Minibinder substitutions against a Mycena ricin B lectin domain-containing protein

The surface covered by the starting binder, a helical protein of 63 residues, was formed largely by loops of the target, a ricin B lectin domain-containing protein from Mycena. It mixed aromatic rings, prolines and aliphatic side chains with small polar groups.

Target sequence: MINLTAIAFAGTLFSITDFQGHVLDDTEAFATNLNPVVGNIKVIPANPDQQWSFLATITPNEFNIQHALTQKFLSYAGAPNGSTTWAQTVIDGTNPMAFNLALVSPSPETFNIVDAKTGLALTAWSAPVRTSITPVTYEPLQAGAAEQIWTLA

Starting binder: MLRKLTQEDAEKLFEEAIKEAEESGSEVDEEAVQKFMEEMEKWEVDDDEIEALVKILELMLKQ

The two are predicted to dock like this:
Amino acid sequence: MINLTAIAFAGTLFSITDFQGHVLDDTEAFATNLNPVVGNIKVIPANPDQQWSFLATITPNEFNIQHALTQKFLSYAGAPNGSTTWAQTVIDGTNPMAFNLALVSPSPETFNIVDAKTGLALTAWSAPVRTSITPVTYEPLQAGAAEQIWTLA
Amino acid sequence: MLRKLTQEDAEKLFEEAIKEAEESGSEVDEEAVQKFMEEMEKWEVDDDEIEALVKILELMLKQ
Repeated sequence: MINLTAIAFAGTLFSITDFQGHVLDDTEAFATNLNPVVGNIKVIPANPDQQWSFLATITPNEFNIQHALTQKFLSYAGAPNGSTTWAQTVIDGTNPMAFNLALVSPSPETFNIVDAKTGLALTAWSAPVRTSITPVTYEPLQAGAAEQIWTLA
Repeated sequence: MLRKLTQEDAEKLFEEAIKEAEESGSEVDEEAVQKFMEEMEKWEVDDDEIEALVKILELMLKQ
């Protein structure tokens, strides 16, 4: 397991990139704490809507994932006490959630991003056409699924 | 309160999203939206999850 503590210590902002090159994005299109996080075409130069920090918790290899603009966190919409959800939307919300970064490949460095409590993995949906917006969900982890493989940059 | 998203719920979400897209003049990628709606039928949702789903559909339709 590669140690990601240096990411949190550097205060570095990351794009979180899926298999098709989309990045996690909260556009702040809605004035609520239930703003969905989606995959979107990466904006250059970097836009804070698409930048995230990994904040180490007290538990090794466990992070809160904080949005650069809102200072909110990747979380669940309507998250009951974590007992019932295996396929849900991803929001940028006030309640931080703990994620494990599970190494998939060291070169290029890629990860599954997994809810430490439920084991559900951050999952990107494919775009059958060149669409800019693609859903992102928490879904059961499936070994080798390209849709659950992420790059931090 | 968690419940399964019904076909009626999905159709309502789709109709609301299409109406928003047509009012804004956005192009609609019906294949992508239909695929998302088909997958959502497998989900257990509450009112907050439904609100988030509507917003995702709105974003998909505004591209």

The binder's third helix ran across target Phe30, Leu34, Pro36, Thr89 and Ile133, while its second helix lay against target Trp125, Pro128 and Pro135. All structures and effects came from computational prediction, and none was confirmed by experiment. Substitutions were made in the binder, and each trial was compared with the parent sequence, meaning the best design up to that point.

Trial 1. Lys42→Leu/Glu51→Met/Lys55→Met/Ile56→Ala removed three charges and shortened a nonpolar side chain. Lys42 had grazed target Trp86, Glu51 had rested on target Leu34, Lys55 on target Phe30 and Pro36, and Ile56 on target Pro36, Thr89 and Pro135. Predicted binding under these substitutions was impaired, and the variant could not be placed reliably. Alanine may have been too small to reach the prolines, although any of the four changes could have contributed.

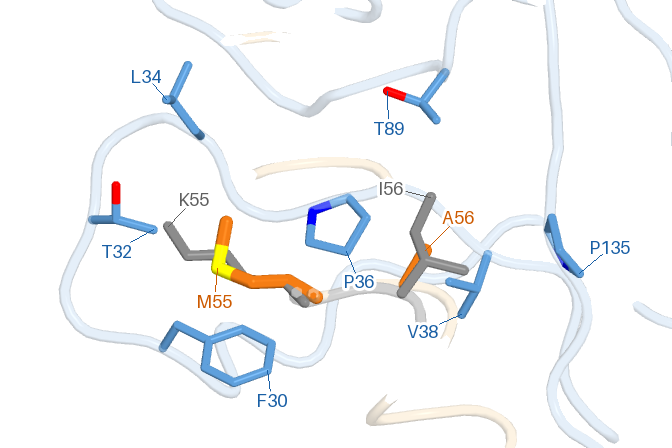
Lys55→Met and Ile56→Ala near target Phe30, Pro36, Thr89 and Pro135, with old side chains gray, new ones orange and target residues blue. Throughout, dashed lines are the polar contacts of just the one model drawn; the text goes by what most predictions agree on, which may be fewer bonds.

Trial 2. In Phe36→Trp/Glu49→Ile, the phenylalanine had lain against target Trp125 and Pro135. The glutamate had touched target Gln88 and Thr89, hydrogen bonding to the threonine's backbone and side chain. As a result of the pair, predicted affinity decreased, and no dependable binding mode emerged. An isoleucine side chain cannot make those hydrogen bonds, a plausible cost alongside the larger ring at 36.

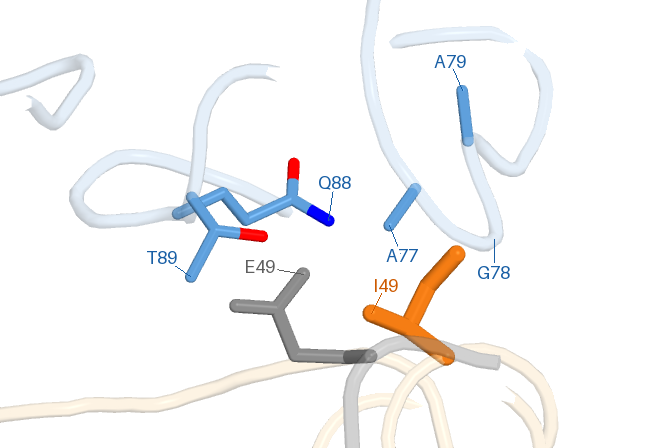
Glu49→Ile, laid onto the parent's pose, near target Gln88 and Thr89.

Trial 3. Asp29→Gln/Ile56→Met/Glu58→Asp altered one well-packed residue, Ile56, and two peripheral ones: Asp29 had brushed target Val129 and Thr131, and Glu58 target Phe30. Modelled affinity following these changes turned out essentially unchanged, and the parent stayed. Met56 kept target Pro36 and Pro135 and traded Thr89 for Val38, while Gln29 and Asp58 made no lasting contact. The binder shifted, so that its Ala32 and Phe36 left the target, its Glu11 met target Trp125, and its Glu22 paired with target Arg130. Gains and losses apparently balanced.

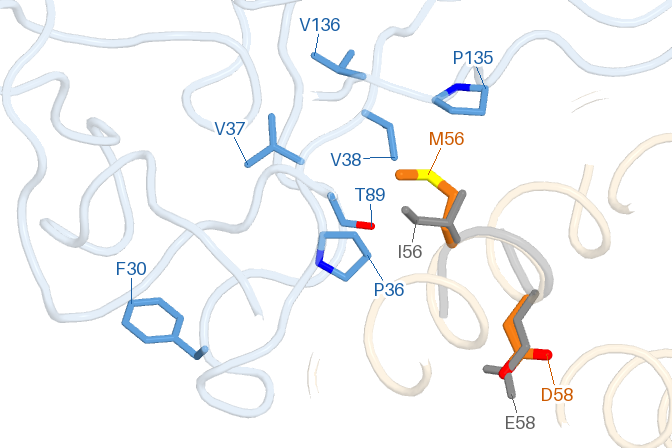
Ile56→Met and Glu58→Asp with target Phe30, Pro36, Val38 and Pro135.

Trial 4. Leu2→Tyr/Phe36→Leu/Glu49→Tyr/Met60→Ser changed the non-contacting Leu2 and three interface residues. Phe36 had covered target Trp125 and Pro135, Glu49 had bonded to target Thr89, and Met60 had lain on target Ile133 and Pro135. Binding was predicted to be impaired, with the binder's position left uncertain. Losing the carboxylate at 49 and shrinking both neighbours of target Pro135 were each possible causes.

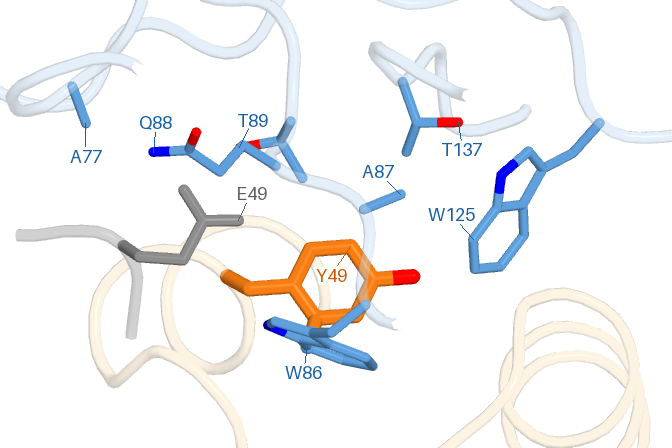
Glu49→Tyr near target Trp86, Gln88 and Thr89.

Trial 5. Ala32→Met/Ile56→Trp enlarged two contact residues, the alanine against target Pro128 and the isoleucine among target Pro36, Thr89 and Pro135. Computed affinity decreased as a result, and no trustworthy complex was obtained. A rigid indole may have been too bulky where flexible methionine had fitted, though crowding at 32 was also possible.

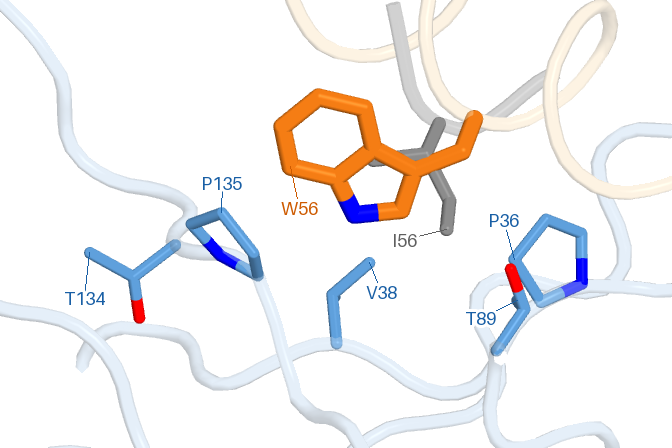
Ile56→Trp among target Pro36, Val38, Thr89 and Pro135.

Trial 6. Asp29→Tyr/Ile56→Lys/Leu59→Trp replaced residues that had skimmed target Val129 and Thr131, sat between target Pro36 and Pro135, and leaned on target Phe30, respectively. Predicted affinity turned out lower, without a well-defined bound position. Lysine would have brought a charge into largely nonpolar surroundings, which probably compounded any difficulty in fitting two new rings.

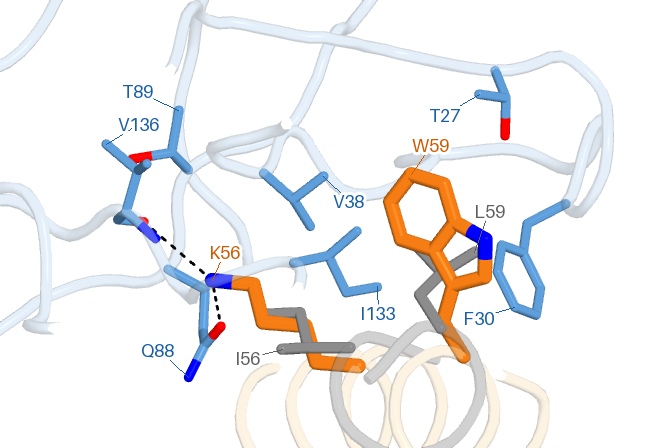
Ile56→Lys and Leu59→Trp near target Phe30, Val38, Thr89 and Ile133.

Trial 7. Glu31→Leu/Glu51→Tyr/Ala52→Lys/Leu59→Val came next. Glu31 had been clear of the target, Glu51 had touched target Leu34, and Leu59 target Phe30. Ala52 had lightly met target Leu34, Pro36, Ala77, Thr89 and Ile91. Modelled binding under this set was impaired, and the binder found no settled placement. Those close surroundings suggested little room for lysine at 52, but that substitution was not tested alone.

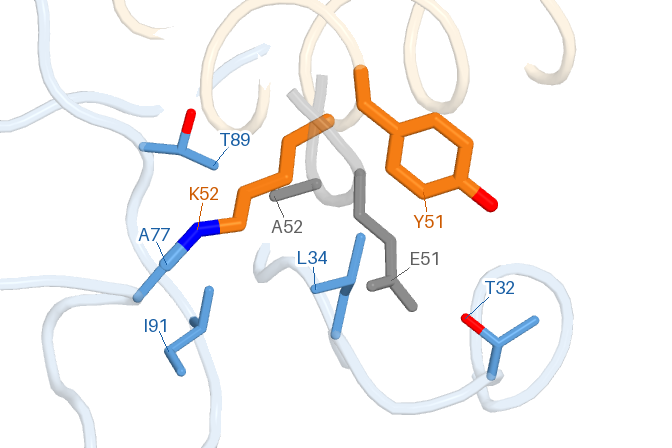
Ala52→Lys and Glu51→Tyr near target Leu34, Ala77, Thr89 and Ile91.

Trial 8. Glu31→Lys/Glu44→Thr replaced two acidic residues, of which only Glu44 had reached the target, marginally, at Thr84. As a result, expected affinity decreased, and the arrangement of the complex became unclear. The parent's contacts did not explain this.

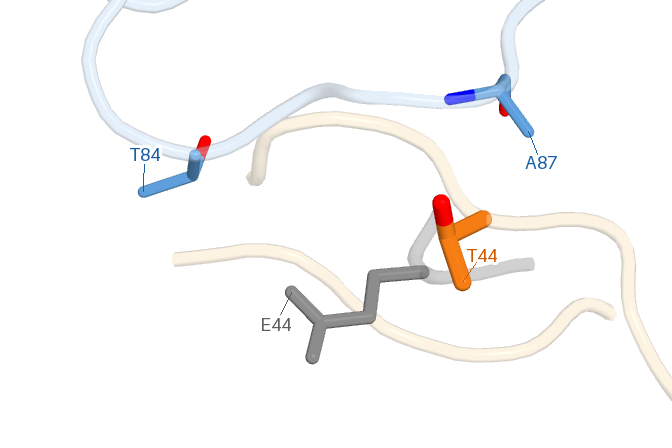
Glu44→Thr, laid onto the parent's pose, near target Thr84 and Ala87.

Trial 9. Glu31→Asp/Glu51→Gln shortened the non-contacting Glu31 and neutralised the residue resting on target Leu34. Computed affinity turned out about the same, and the parent was retained. Gln51 still lay against that leucine and Asp31 remained free, although binder Glu49 lost touch with target Gln88 and binder Lys55 with target Phe30. The contact at 51 seemed not to require a charge.

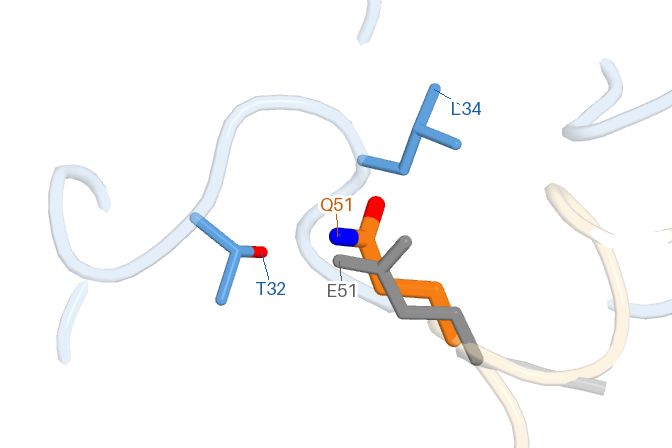
Glu51→Gln beside target Thr32 and Leu34.

Trial 10. In Lys35→Arg/Asp48→Glu/Glu49→Phe/Leu59→Asn, Lys35 had made no stable contact, while Asp48 had met target Leu34, Glu49 target Gln88 and Thr89, and Leu59 target Phe30. Predicted binding was impaired, and the variant had no reliable docked position. As in trials 2 and 4, a bulky uncharged residue had displaced the hydrogen-bonding carboxylate at 49. Polar asparagine was also a doubtful partner for a phenyl ring.

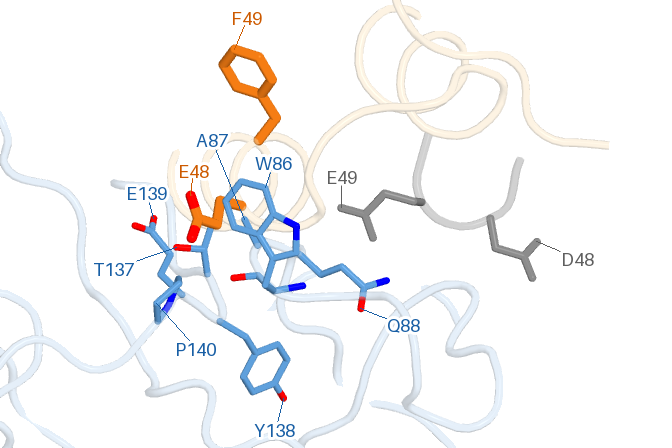
Glu49→Phe and Asp48→Glu, laid onto the parent's pose, with target Trp86, Ala87, Gln88 and Thr137.

Trial 11. Asp46→Glu/Lys55→Arg/Glu58→Leu involved light contacts from Asp46 to target Gly78 and from Glu58 to target Phe30, and firmer packing of Lys55 on target Phe30 and Pro36. Modelled affinity decreased as a result, with no convincing binding mode. Arginine's broad guanidinium group may have fitted less well than lysine, but the contacts gave no clear explanation.

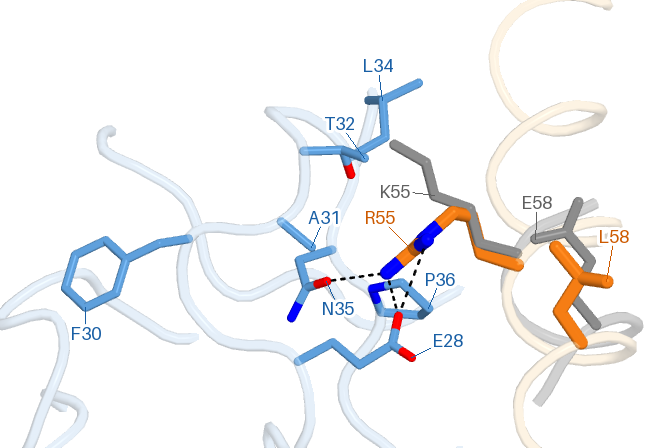
Lys55→Arg and Glu58→Leu near target Glu28, Phe30 and Pro36.

Trial 12. Leu5→Ile/Phe14→Tyr/Glu44→Asp made three conservative changes. Leu5 and Phe14 had not engaged the target, and Glu44 had only grazed target Thr84. Predicted affinity turned out much higher, and this variant became the parent sequence. Asp44 packed against target Trp86 and hydrogen bonded to it through the binder's backbone, while Ile5 and Tyr14 made no persistent contact. The shorter acid may have let its loop settle against the tryptophan, but that hardly accounted for so large a gain, and the other two may have acted through the binder's fold.

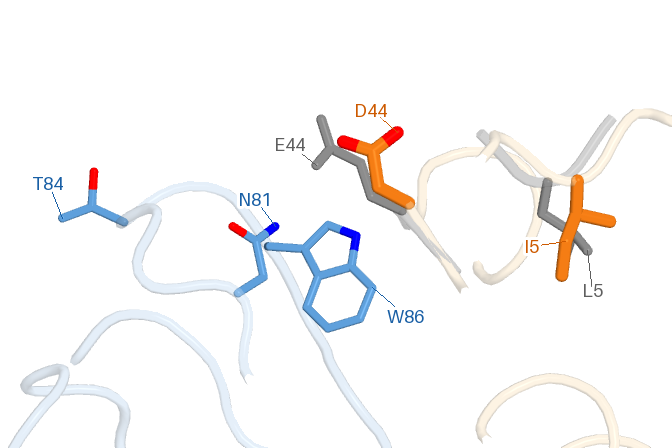
Glu44→Asp and Leu5→Ile with target Asn81, Thr84 and Trp86.

Trial 13. Gln7→Arg/Asp29→Asn changed a first-helix residue with no target contact and one that had brushed target Thr131. Computed binding under the pair was improved, and both were carried forward. Arg7 lay against target Trp125 and Glu139 and formed salt bridges with target Glu139 and Glu147, whereas Asn29 stayed clear. The binder repositioned: its Glu11 and Tyr14 took over target Trp125 from its Phe36 and Glu39, and its Lys55 bonded to the backbone of target Leu34. Arginine was the likelier contributor, since it can both lie along an aromatic ring and pair with neighbouring acids.

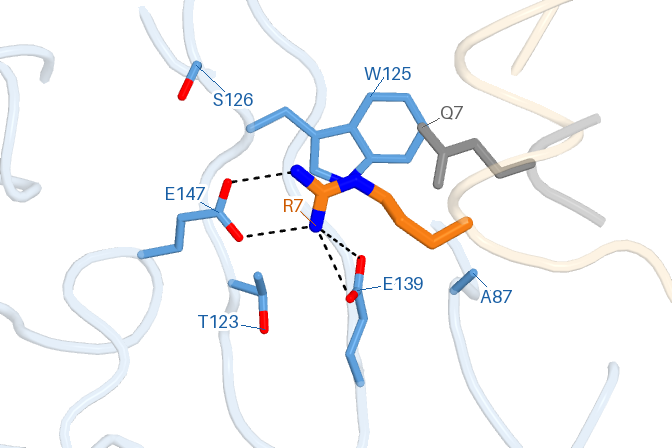
Gln7→Arg, with the old binder laid onto the new pose, near target Trp125, Glu139 and Glu147.

Trial 14. Lys4→Pro/Leu53→Met/Ile56→Thr/Leu59→Ile mainly altered the third helix. Lys4 had skimmed target Ser83 and Leu53 had rested on target Thr89. Ile56 had touched target Pro36, Val38, Thr89 and Pro135, and Leu59 target Thr27 and Ile133. As a result, predicted affinity increased, and all four entered the parent sequence. Thr56 kept both prolines, Ile59 lay on target Val38 and Ile133, Met53 only brushed target Thr89, and Pro4 was free. Binder Arg7 lost its bridge to target Glu147, and binder Lys55 its bond to target Leu34. Compact, β-branched residues at 56 and 59 may have fitted better together, though neither was isolated.

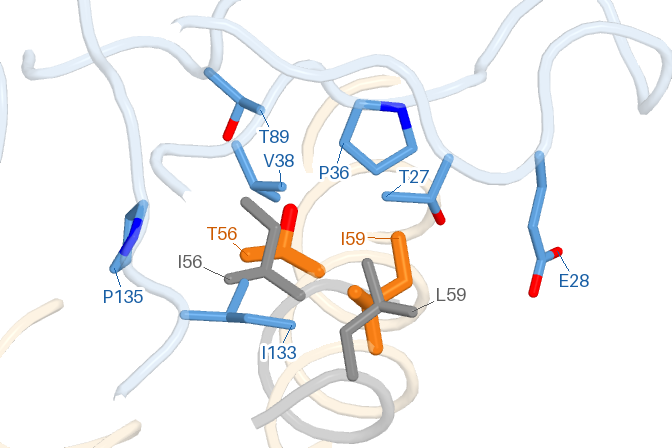
Leu59→Ile and Ile56→Thr against target Pro36, Val38, Ile133 and Pro135.

Trial 15. In Leu2→Lys/Asp46→Ser/Glu49→Asp, Leu2 had been off the target, Asp46 had lightly touched target Gly78 and Ala79, and Glu49 had retained its bonds to target Thr89. Modelled affinity turned out practically unchanged, so the parent stood. Asp49 bonded instead to target Gln88 and the backbone of Gly78, and it joined binder Val45 against target Trp86. Ser46 still grazed target Gly78, and Lys2 made no contact. The shorter acid's new partners apparently compensated for the old.

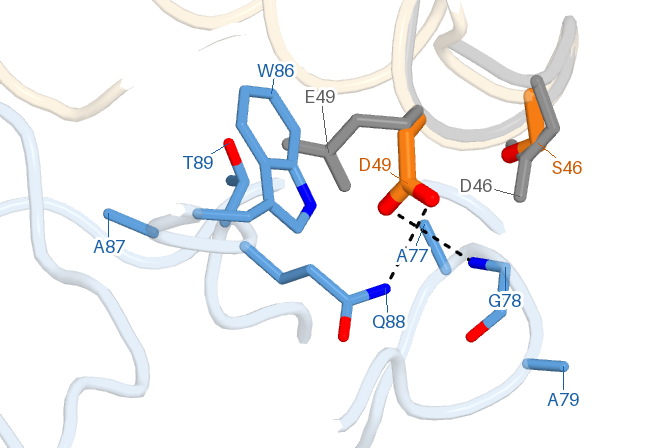
Glu49→Asp and Asp46→Ser near target Gly78, Trp86, Gln88 and Thr89.

Trial 16. Glu11→Gln/Glu22→Ala/Glu49→Asp replaced three glutamates: the first had lain on target Trp125, the second had been free, and the third had bonded to target Thr89. Binding was predicted to be impaired. Gln11 kept the tryptophan, Ala22 met target Arg130, and Asp49 bonded to target Thr89 and the backbone of Gly78. Binder Asp46 and Met53 gained packing, but binder Arg7 lost target Ala87 and binder Thr56 lost target Pro135. Since aspartate had been tolerated in trial 15, those losses or the two removed charges were likelier causes.

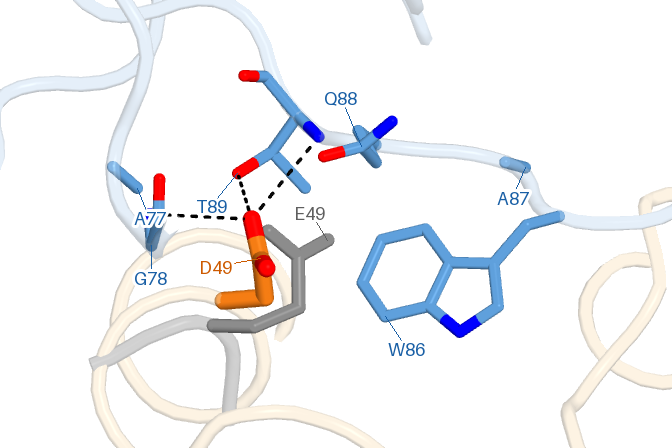
Glu49→Asp with target Gly78, Gln88 and Thr89.

Trial 17. Ile5→Leu/Glu49→Asp/Val54→Gly/Ile59→Leu included two reversions. In this parent, Ile5 packed on target Trp86 and bonded to it through the binder's backbone. Glu49 held target Gln88 and Thr89, Val54 was off the interface, and Ile59 lay on target Val38 and Ile133. Computed affinity decreased sharply as a result. Leu5 lost the tryptophan, Leu59 exchanged target Val38 for Phe30, and Asp49 bonded only to the backbone of target Thr89. The binder moved, bringing its Asn29 to target Pro128 and pulling its Arg7 off target Ala87, Trp125 and Glu139. That separation was probably costly, and glycine may also have loosened the third helix.

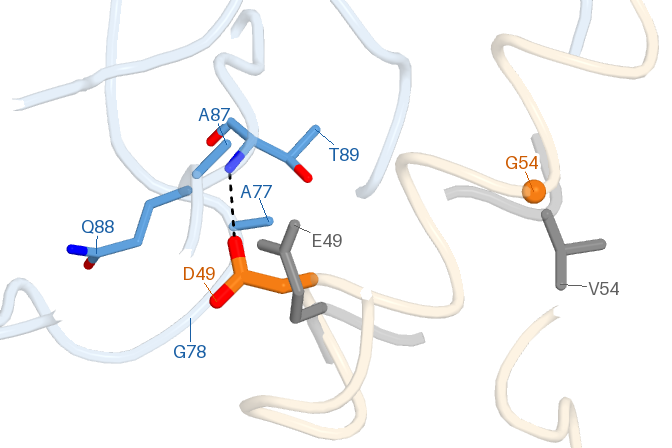
Glu49→Asp and Val54→Gly, with target Gly78, Gln88 and Thr89.

Trial 18. In Arg7→Gln/Glu11→Ser/Met53→Ile/Gln63→Val, Arg7 had lain on target Ala87 and Trp125 and paired with target Glu139, and Glu11 had shared the tryptophan. Met53 had skimmed target Thr89, and Gln63 target Thr131, Ser132 and Ile133. Predicted affinity turned out much lower, and the binder could no longer be placed with confidence. Glutamine could not form the salt bridge and serine offered little cover for the ring, so the first helix had probably lost its anchor.

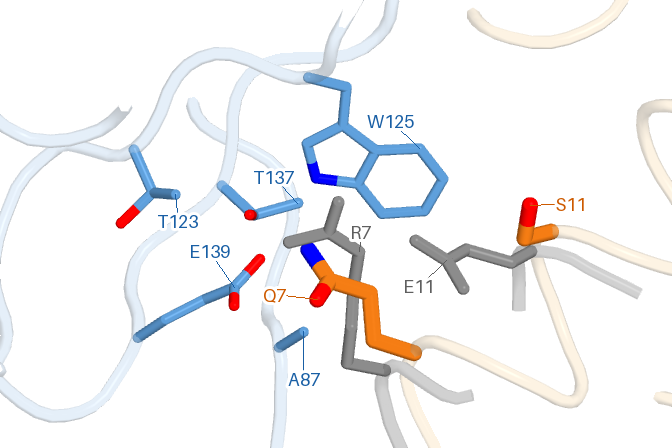
Arg7→Gln and Glu11→Ser, laid onto the parent's pose, near target Ala87, Trp125 and Glu139.

Trial 19. Tyr14→Gln/Asp48→Ala/Lys62→Leu changed three separate contacts: Tyr14 on target Trp125 and Pro135, Asp48 on target Leu34 and Ala77, and Lys62 in a salt bridge with target Glu28. Modelled binding under these substitutions was severely impaired. Gln14 and Ala48 only grazed the former partners, and Leu62 made no lasting contact. Weaker packing at two sites and the lost ion pair probably added up, in unknown shares.

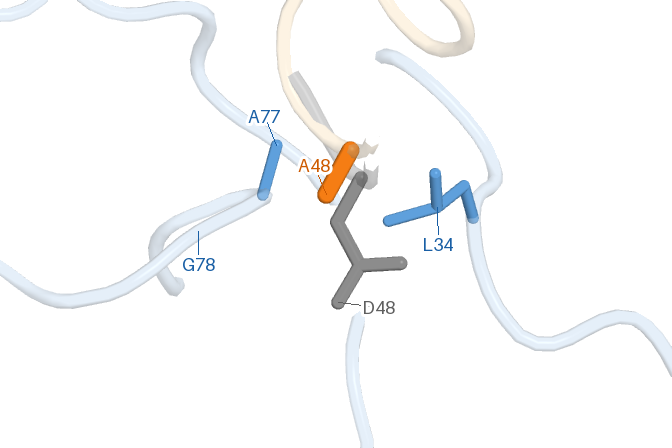
Asp48→Ala near target Leu34, Ala77 and Gly78.

The best design overall came from trial 14 and combined the substitutions of trials 12, 13 and 14. It was predicted to bind far better than the starting binder, with a confidently modelled interface.

Final binder: MLRPITREDAEKLYEEAIKEAEESGSEVNEEAVQKFMEEMEKWDVDDDEIEAMVKTLEIMLKQ

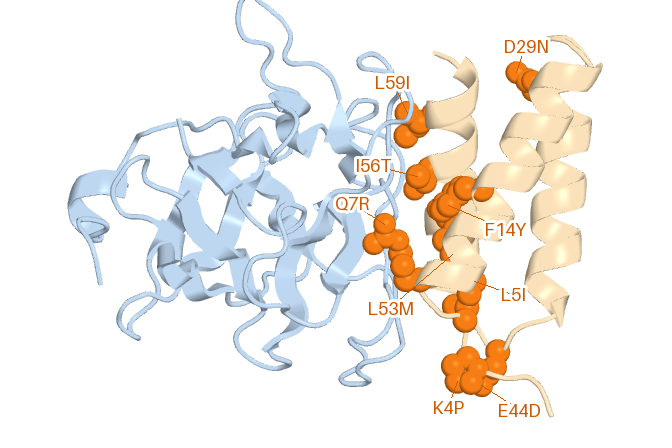
The whole final complex, with the target pale blue, the binder pale orange and side chains that differ from the start shown as orange spheres.

Because substitutions always came in groups, preferences at single positions remained inferences. Around target Trp125, the predictions favored arginine at binder position 7, within reach of target Glu139, supported by Glu11 and by an aromatic residue at 14 that also covered target Pro135. Nearby, binder Ile5 supplied packing and a backbone hydrogen bond to target Trp86.

Along the third helix, they favored a carboxylate at 49 for target Gln88 and Thr89, with glutamate the safer choice, and a small residue at 52. Moderately sized, uncharged side chains suited the patch formed by target Pro36, Val38, Ile133 and Pro135, here binder Thr56, Ile59 and Met60. At the edges, binder Asp48 and Glu51 covered target Leu34, with glutamine tolerated at 51. Binder Lys55 lay on target Pro36 and bonded to target Thr32, and binder Lys62 paired with target Glu28.

The predictions disfavored variants carrying a bulky uncharged residue at 49, lysine at 52, alanine, tryptophan or lysine at 56, or glycine within the third helix. The largest predicted losses came when Arg7 was removed or displaced, or when Tyr14, Asp48 and Lys62 were given up together.